# Mutations in a minibinder against a bacterial phosphatase-domain protein

The target is a bacterial phosphotyrosine protein phosphatase I domain-containing protein: MTRPLRVVFVCAQNKLRSPTAEAVFRTMDGWEVTSAGTNRDAITPVSRDLLEWADVAVCMEKRHRDVLRQQFRGALPDERLVTLGIPDDYEFMDAALVALLERLVPWRLDGVTPRMDA

The starting design is a 73-residue minibinder: QISWGQIVRMIRALLSQGVSEDEVKAAGKAQVRKFMNEELGDEGEHEFRSVLDSLNRIVDEAVDRIARELAAQ

Here is the predicted structure of the unmutated complex.
Amino acid sequence: MTRPLRVVFVCAQNKLRSPTAEAVFRTMDGWEVTSAGTNRDAITPVSRDLLEWADVAVCMEKRHRDVLRQQFRGALPDERLVTLGIPDDYEFMDAALVALLERLVPWRLDGVTPRMDA
Amino acid sequence: QISWGQIVRMIRALLSQGVSEDEVKAAGKAQVRKFMNEELGDEGEHEFRSVLDSLNRIVDEAVDRIARELAAQ
């Protein structure tokens, strides 16, 4: 039996969008999920250790992915840095945000597999 | 419904057959638009424009990357 896919959801402050995604997918069979933020004052700031743990980082916006790529070079390959394009327009657990995440995330991550442990 | 992984395989196949990068990008974006319409409805393109723009950019990046890989052989 293969190990769970390790998914980290990333936005700037880790208050609204990425915690919503974490909550939506917490019970997804075969996934182990967490969330973080790119800002230094985020609730859980992104770290190199977190990205090395992850199989895929799902970023709400391109600018979040760019921070990961620039500041944590080598922690995750580029093909495992995914961007959704969800703007900072939603409250925590907003129904429209939840519906969007439920459809978009599994579609975007189709075929993504756990990477080999280092 | 066509998955992202199937779109990537389509991109590679078309580029390997010599279809131009512009035509392959258009084909990939048509599949993304179809996904958005089927899952989020016709109004979804307007309401989720940032998402559509991001997915279109991801198609462009995938085509550029795969074209470079094939050219390096």

The site includes a helical stretch of the target bearing Leu100, Arg103, Leu104, Trp107 and Arg108, followed by Asp110 in a loop. It also takes in the target's strand residue Thr83, the loop from Leu84 to Pro87, and the positively charged Lys62 and Arg65. All structures and outcomes here are computed from predicted interfaces, not measured. Every mutation is in the binder, and each design is made from and compared with the best design so far.

## Val51Tyr

Q: Binder Val51 lies against target Ile86 and Leu104 and shares a backbone hydrogen bond with target Gly85. Could Val51Tyr give a tighter hold?

A: No, a looser hold is predicted. No reliable binding arrangement emerges, perhaps because tyrosine is too large for a spot where the two backbones meet.

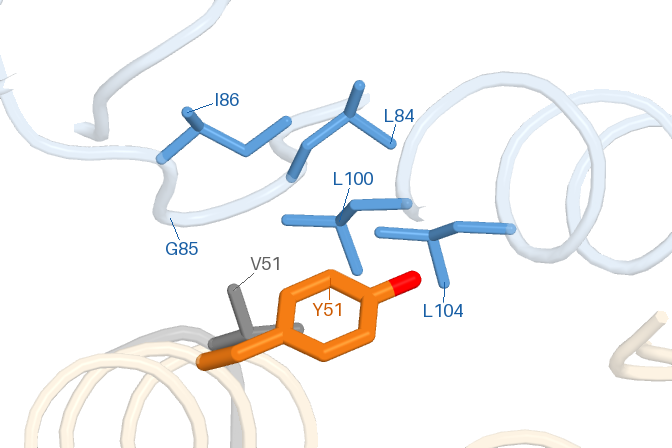
Val51Tyr overlaid on the earlier pose near target Gly85, Ile86 and Leu104, with the old side chain gray, the new one orange and target residues blue. Here and below, any dashes link polar atoms that lie close in one sampled model; the description keeps to bonds found in a majority of the models.

## Leu55Lys

Q: Binder Leu55 rests on target Leu104 and Trp107. What is the verdict on Leu55Lys: tighter, looser or the same binding?

A: Far looser, by prediction, and the binder's placement becomes uncertain. A charged group is probably costly to bury against these nonpolar side chains.

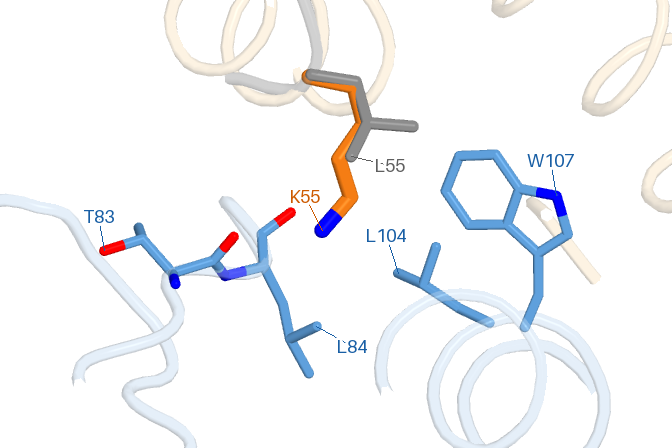
Leu55Lys overlaid on the earlier pose near target Leu104 and Trp107.

## Ser54Leu

Q: Binder Ser54 only grazes target Thr83, Leu84 and Gly85. Does Ser54Leu make this a better binder?

A: No, it is predicted to make a much worse one, with no dependable bound structure. Leucine may crowd the target's polar groups while offering them no side-chain hydrogen bond.

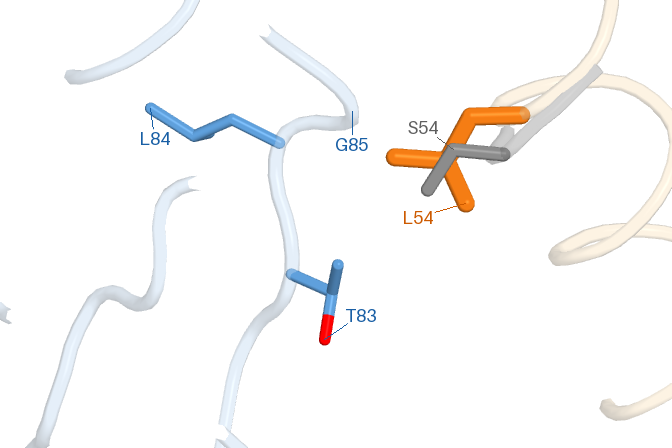
Ser54Leu beside target Thr83, Leu84 and Gly85.

## Ser54Asp

Q: Ser54Asp replaces the same lightly engaged serine. Is this a stronger binder than the best design so far, or a weaker one?

A: A far stronger one, as modelled, and the mutation is carried forward. Asp54 hydrogen-bonds to target Thr83 and fits against target Leu84 and Gly85, while binder Arg57 also gains a hydrogen bond to that threonine. The short carboxylate seems to reach a polar partner that serine misses.

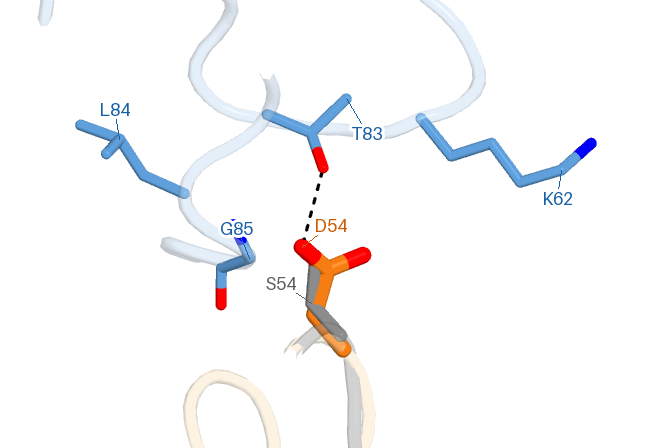
Ser54Asp with target Lys62, Thr83, Leu84 and Gly85.

## Phe35Leu

Q: Binder Phe35, in the second helix, presses against target Leu104 and Trp107. Could Phe35Leu tighten the hold?

A: No, the computed hold is much looser, and the complex is poorly defined. Leucine is still hydrophobic, so the loss suggests that the ring's size or flat face matters.

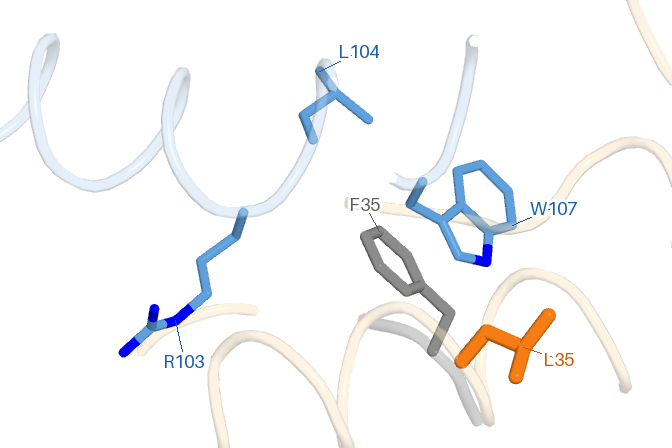
Phe35Leu overlaid on the earlier pose near target Leu104 and Trp107.

## Ile2Trp

Q: Binder Ile2, in the opening loop, makes a backbone hydrogen bond to target Trp107. Is binding with Ile2Trp tighter, looser or the same?

A: Far looser in the prediction, which cannot place the binder reliably. The bulky double ring may keep this end of the chain from settling against the target.

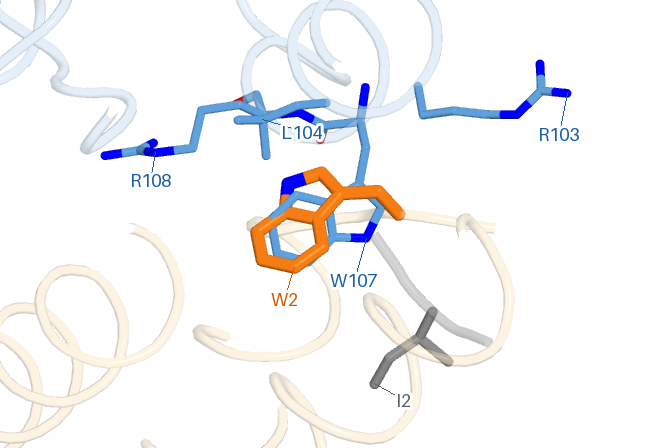
Ile2Trp overlaid on the earlier pose near target Arg103, Leu104, Trp107 and Arg108.

## Trp4Met

Q: Binder Trp4, in the first helix, leans on target Trp107 and Arg108. Does Trp4Met improve the binder?

A: No, it is expected to bind much worse, and no convincing complex forms. Flexible methionine probably cannot replace an aromatic face against the flat groups of tryptophan and arginine.

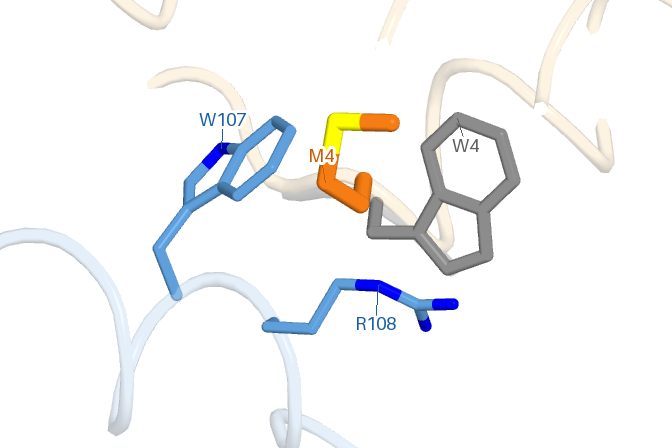
Trp4Met overlaid on the earlier pose near target Trp107 and Arg108.

## Trp4Phe

Q: Trp4Phe puts a single ring in place of that tryptophan beside target Trp107 and Arg108. Which describes the result, a stronger binder or a weaker one?

A: A much stronger binder is predicted, and the mutation is kept alongside Ser54Asp. Phe4 retains both contacts and adds a hydrogen bond between its backbone and that of target Trp107. The smaller ring may let the chains draw closer.

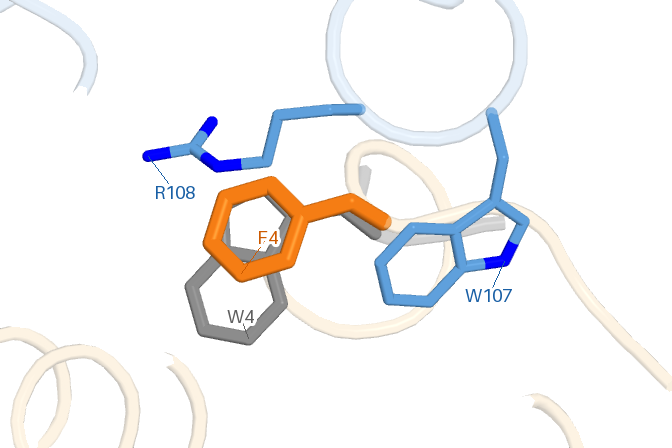
Trp4Phe beside target Trp107 and Arg108.

## Phe4Tyr

Q: Binder Phe4 now touches target Trp107 and Arg108 and makes that backbone bond. Could Phe4Tyr give a tighter hold?

A: No, the modelled hold stays similar, so Phe4 remains. Tyrosine makes the same contacts, suggesting that the ring does the work and the hydroxyl adds little.

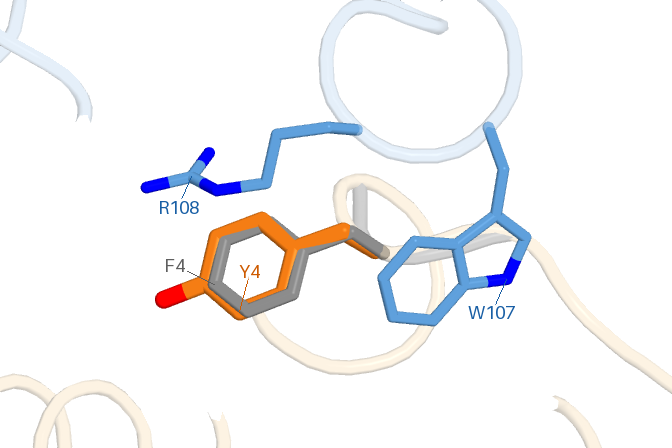
Phe4Tyr beside target Trp107 and Arg108.

## Leu55Gln

Q: In the best design so far, binder Leu55 sits against target Trp107. What is the verdict on Leu55Gln: tighter, looser or the same?

A: Looser, as computed. Gln55 keeps that contact and hydrogen-bonds to target Arg108 and the backbone of target Thr83 and Leu84. Binder Ile58 gains contact with target Thr83, and binder Glu61 a salt bridge to target Arg65, but binder Ile7 loses its packing against target Trp107. The new bonds may not repay that loss and the cost of burying an amide.

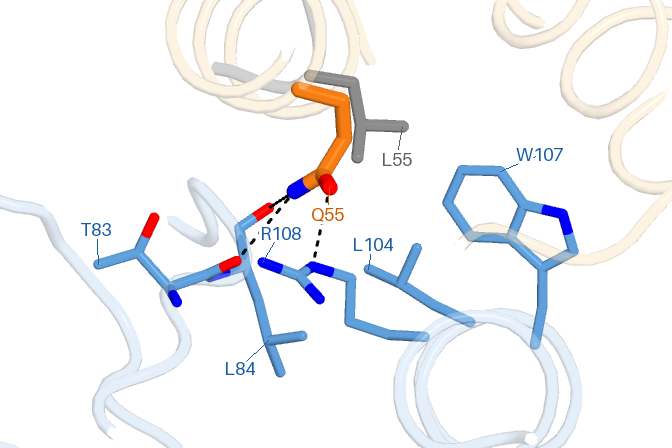
Leu55Gln among target Thr83, Leu84, Trp107 and Arg108.

## Ile7Gln

Q: Binder Ile7, in the first helix, nestles against target Trp107. Does Ile7Gln make a better binder?

A: No, a far worse one by prediction. Gln7 only brushes the tryptophan, although binder Val51 gains contact with target Leu100. A polar side chain likely gives the ring poorer cover.

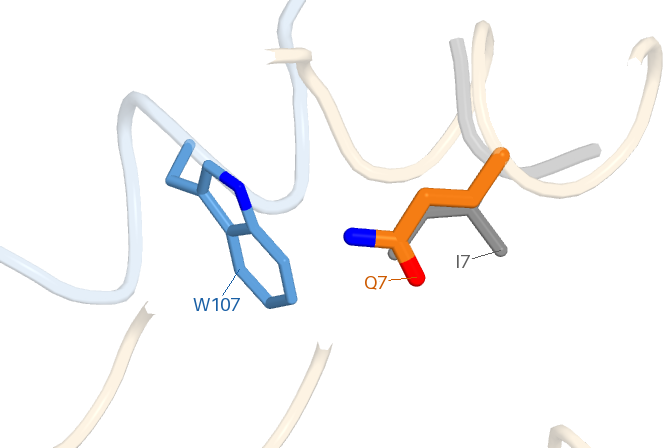
Ile7Gln beside target Trp107.

## Ile7Phe

Q: Ile7Phe swaps the same neighbor of target Trp107 for an aromatic residue. Is the binder stronger or weaker?

A: Much weaker, as modelled. Phe7 finds no consistent contact with the target, and binder Phe4 loses its backbone bond to target Trp107. Shape appears to matter here as well as hydrophobicity.

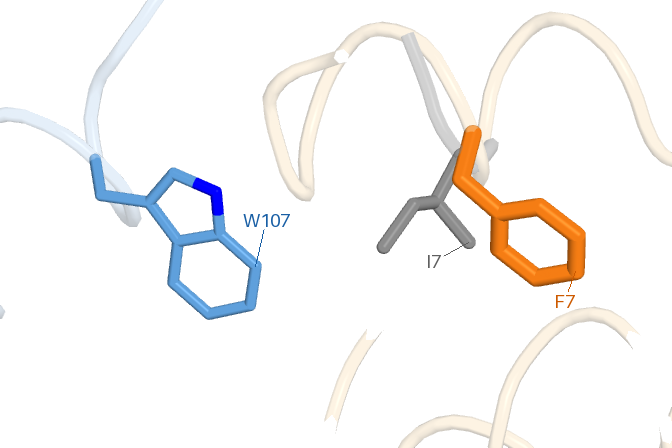
Ile7Phe with target Trp107.

## Arg57Asp

Q: Binder Arg57 touches target Lys62, hydrogen-bonds to target Thr83 and lies near the like charge of target Arg65. Could Arg57Asp tighten the hold?

A: No, the expected hold is looser. Asp57 forms a salt bridge with target Lys62 but lacks the bond to target Thr83. Matching the charge apparently does not make up for losing arginine's reach.

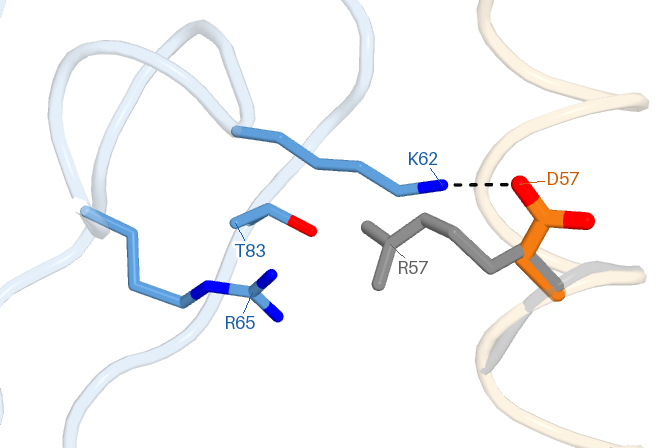
Arg57Asp with target Lys62, Arg65 and Thr83.

## Leu55Val

Q: Leu55Val shortens the third-helix leucine that meets target Trp107. Is binding tighter, looser or the same?

A: Far looser binding is predicted, without a trustworthy bound structure. Valine may fall short of the ring, and it suits helices less well. Together with the lysine and glutamine designs, this suggests a need for both length and nonpolar character.

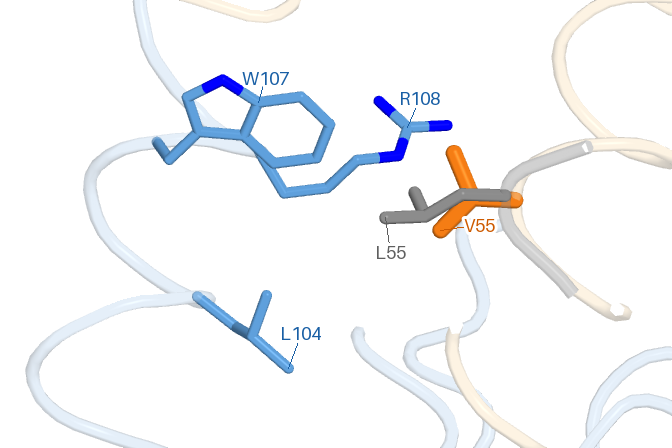
Leu55Val overlaid on the earlier pose near target Leu104, Trp107 and Arg108.

## Phe35Val

Q: Binder Phe35 spans target Leu104 and Trp107. Does Phe35Val make this a better binder?

A: No, the prediction is a much worse one, whose position on the target is unclear. Like leucine, valine probably leaves part of the ring's space empty.

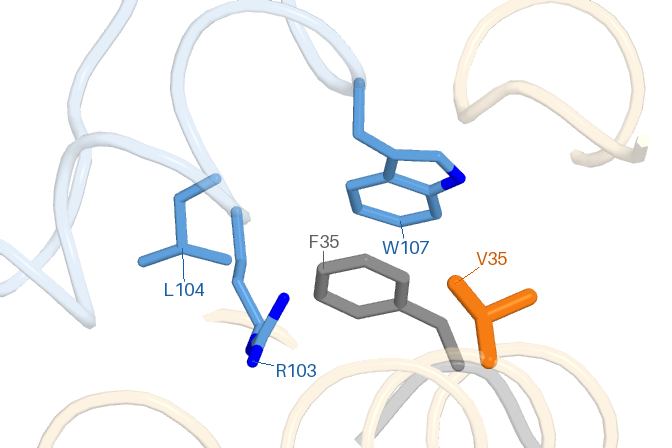
Phe35Val overlaid on the earlier pose near target Leu104 and Trp107.

## Ile58Ser

Q: Binder Ile58, in the third helix, makes only glancing contact with target Thr83 and Arg108. Is the Ile58Ser design a stronger binder or a weaker one?

A: A stronger one, as computed, and the mutation is carried forward. Ser58 hydrogen-bonds to target Arg108, binder Asp54 settles against target Thr83, and binder Glu61 gains a salt bridge with target Arg65. Hydrogen bonds from binder Asp54 to the target's Gly85 backbone and from binder Arg57 to target Thr83 are lost. A small polar residue likely suits this polar spot, though the surrounding shifts may contribute.

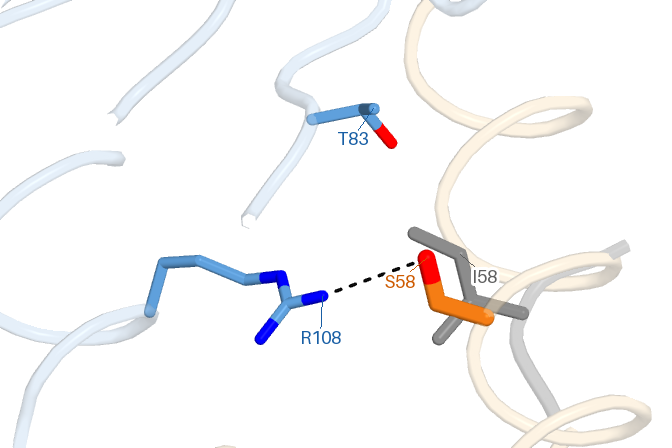
Ile58Ser beside target Thr83 and Arg108.

## Phe4Ile

Q: Binder Phe4 still lies against target Trp107 and Arg108, with a backbone bond to the former. Could Phe4Ile give a tighter hold?

A: No, the modelled hold is far looser. Ile4 touches both residues but loses the bond. Branching close to the backbone may hinder the approach that a single flat ring allows.

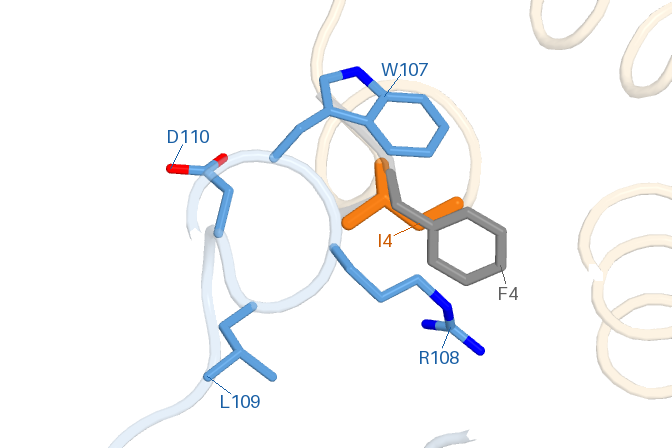
Phe4Ile with target Trp107, Arg108, Leu109 and Asp110.

## Ile2Met

Q: Binder Ile2 meets target Trp107 through a backbone hydrogen bond. What is the verdict on Ile2Met: tighter, looser or the same?

A: About the same by prediction, so Ile2 stays. Met2 keeps the bond, which probably tolerates different side chains of moderate size.

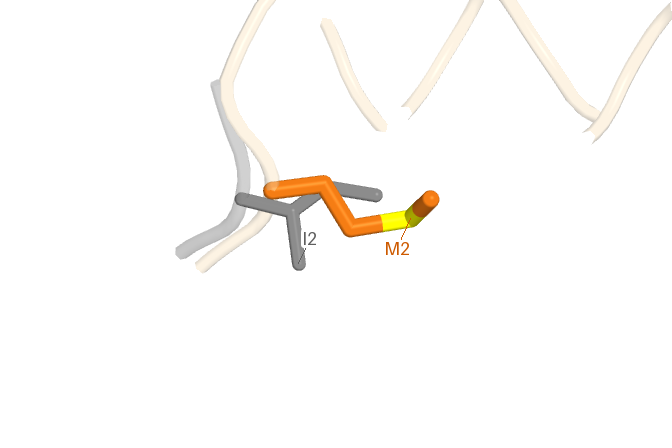
Ile2Met, with no target residue near enough to be drawn.

## The resulting design

The best design overall is Trp4Phe/Ser54Asp/Ile58Ser, which has a confidently modelled interface and is predicted to bind far better than the start.

Its sequence is: QISFGQIVRMIRALLSQGVSEDEVKAAGKAQVRKFMNEELGDEGEHEFRSVLDDLNRSVDEAVDRIARELAAQ

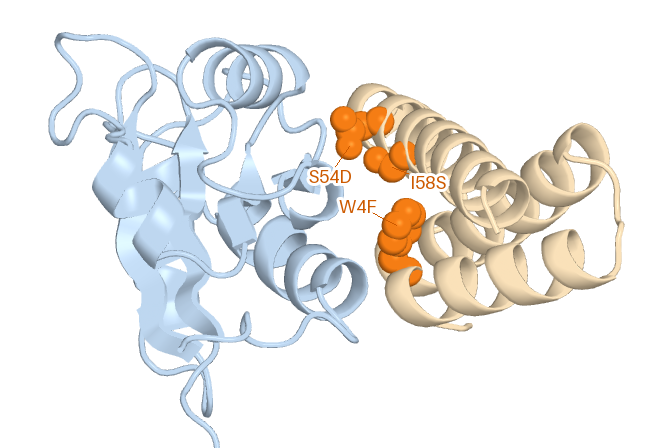
The whole final complex, with the target pale blue, the binder pale orange and the side chains that differ from the start as orange spheres.

## What this target wants from a binder

The predictions favor closely fitted nonpolar side chains around target Trp107 and Leu104. On the binder, that means a single aromatic ring at position 4 (phenylalanine or tyrosine), isoleucine at 7, phenylalanine at 35, compact valine at 51 and leucine at 55. Backbone hydrogen bonds from binder positions 2 and 4 to target Trp107, and from 51 to target Gly85, accompany this packing.

Beside that patch, the predictions favor polar partners on the binder's third helix: aspartate at 54 for target Thr83, serine at 58 for target Arg108, and arginine over aspartate at 57, despite the positive charges nearby.

They disfavor large rings at binder positions 2, 7 and 51, loss of the ring at 4 or 35, polar residues at 7 or 55, a shorter side chain at 55, and leucine at 54. An added hydrogen bond or salt bridge does not by itself improve predicted binding, and it appears most useful where the packing around target Trp107 stays intact.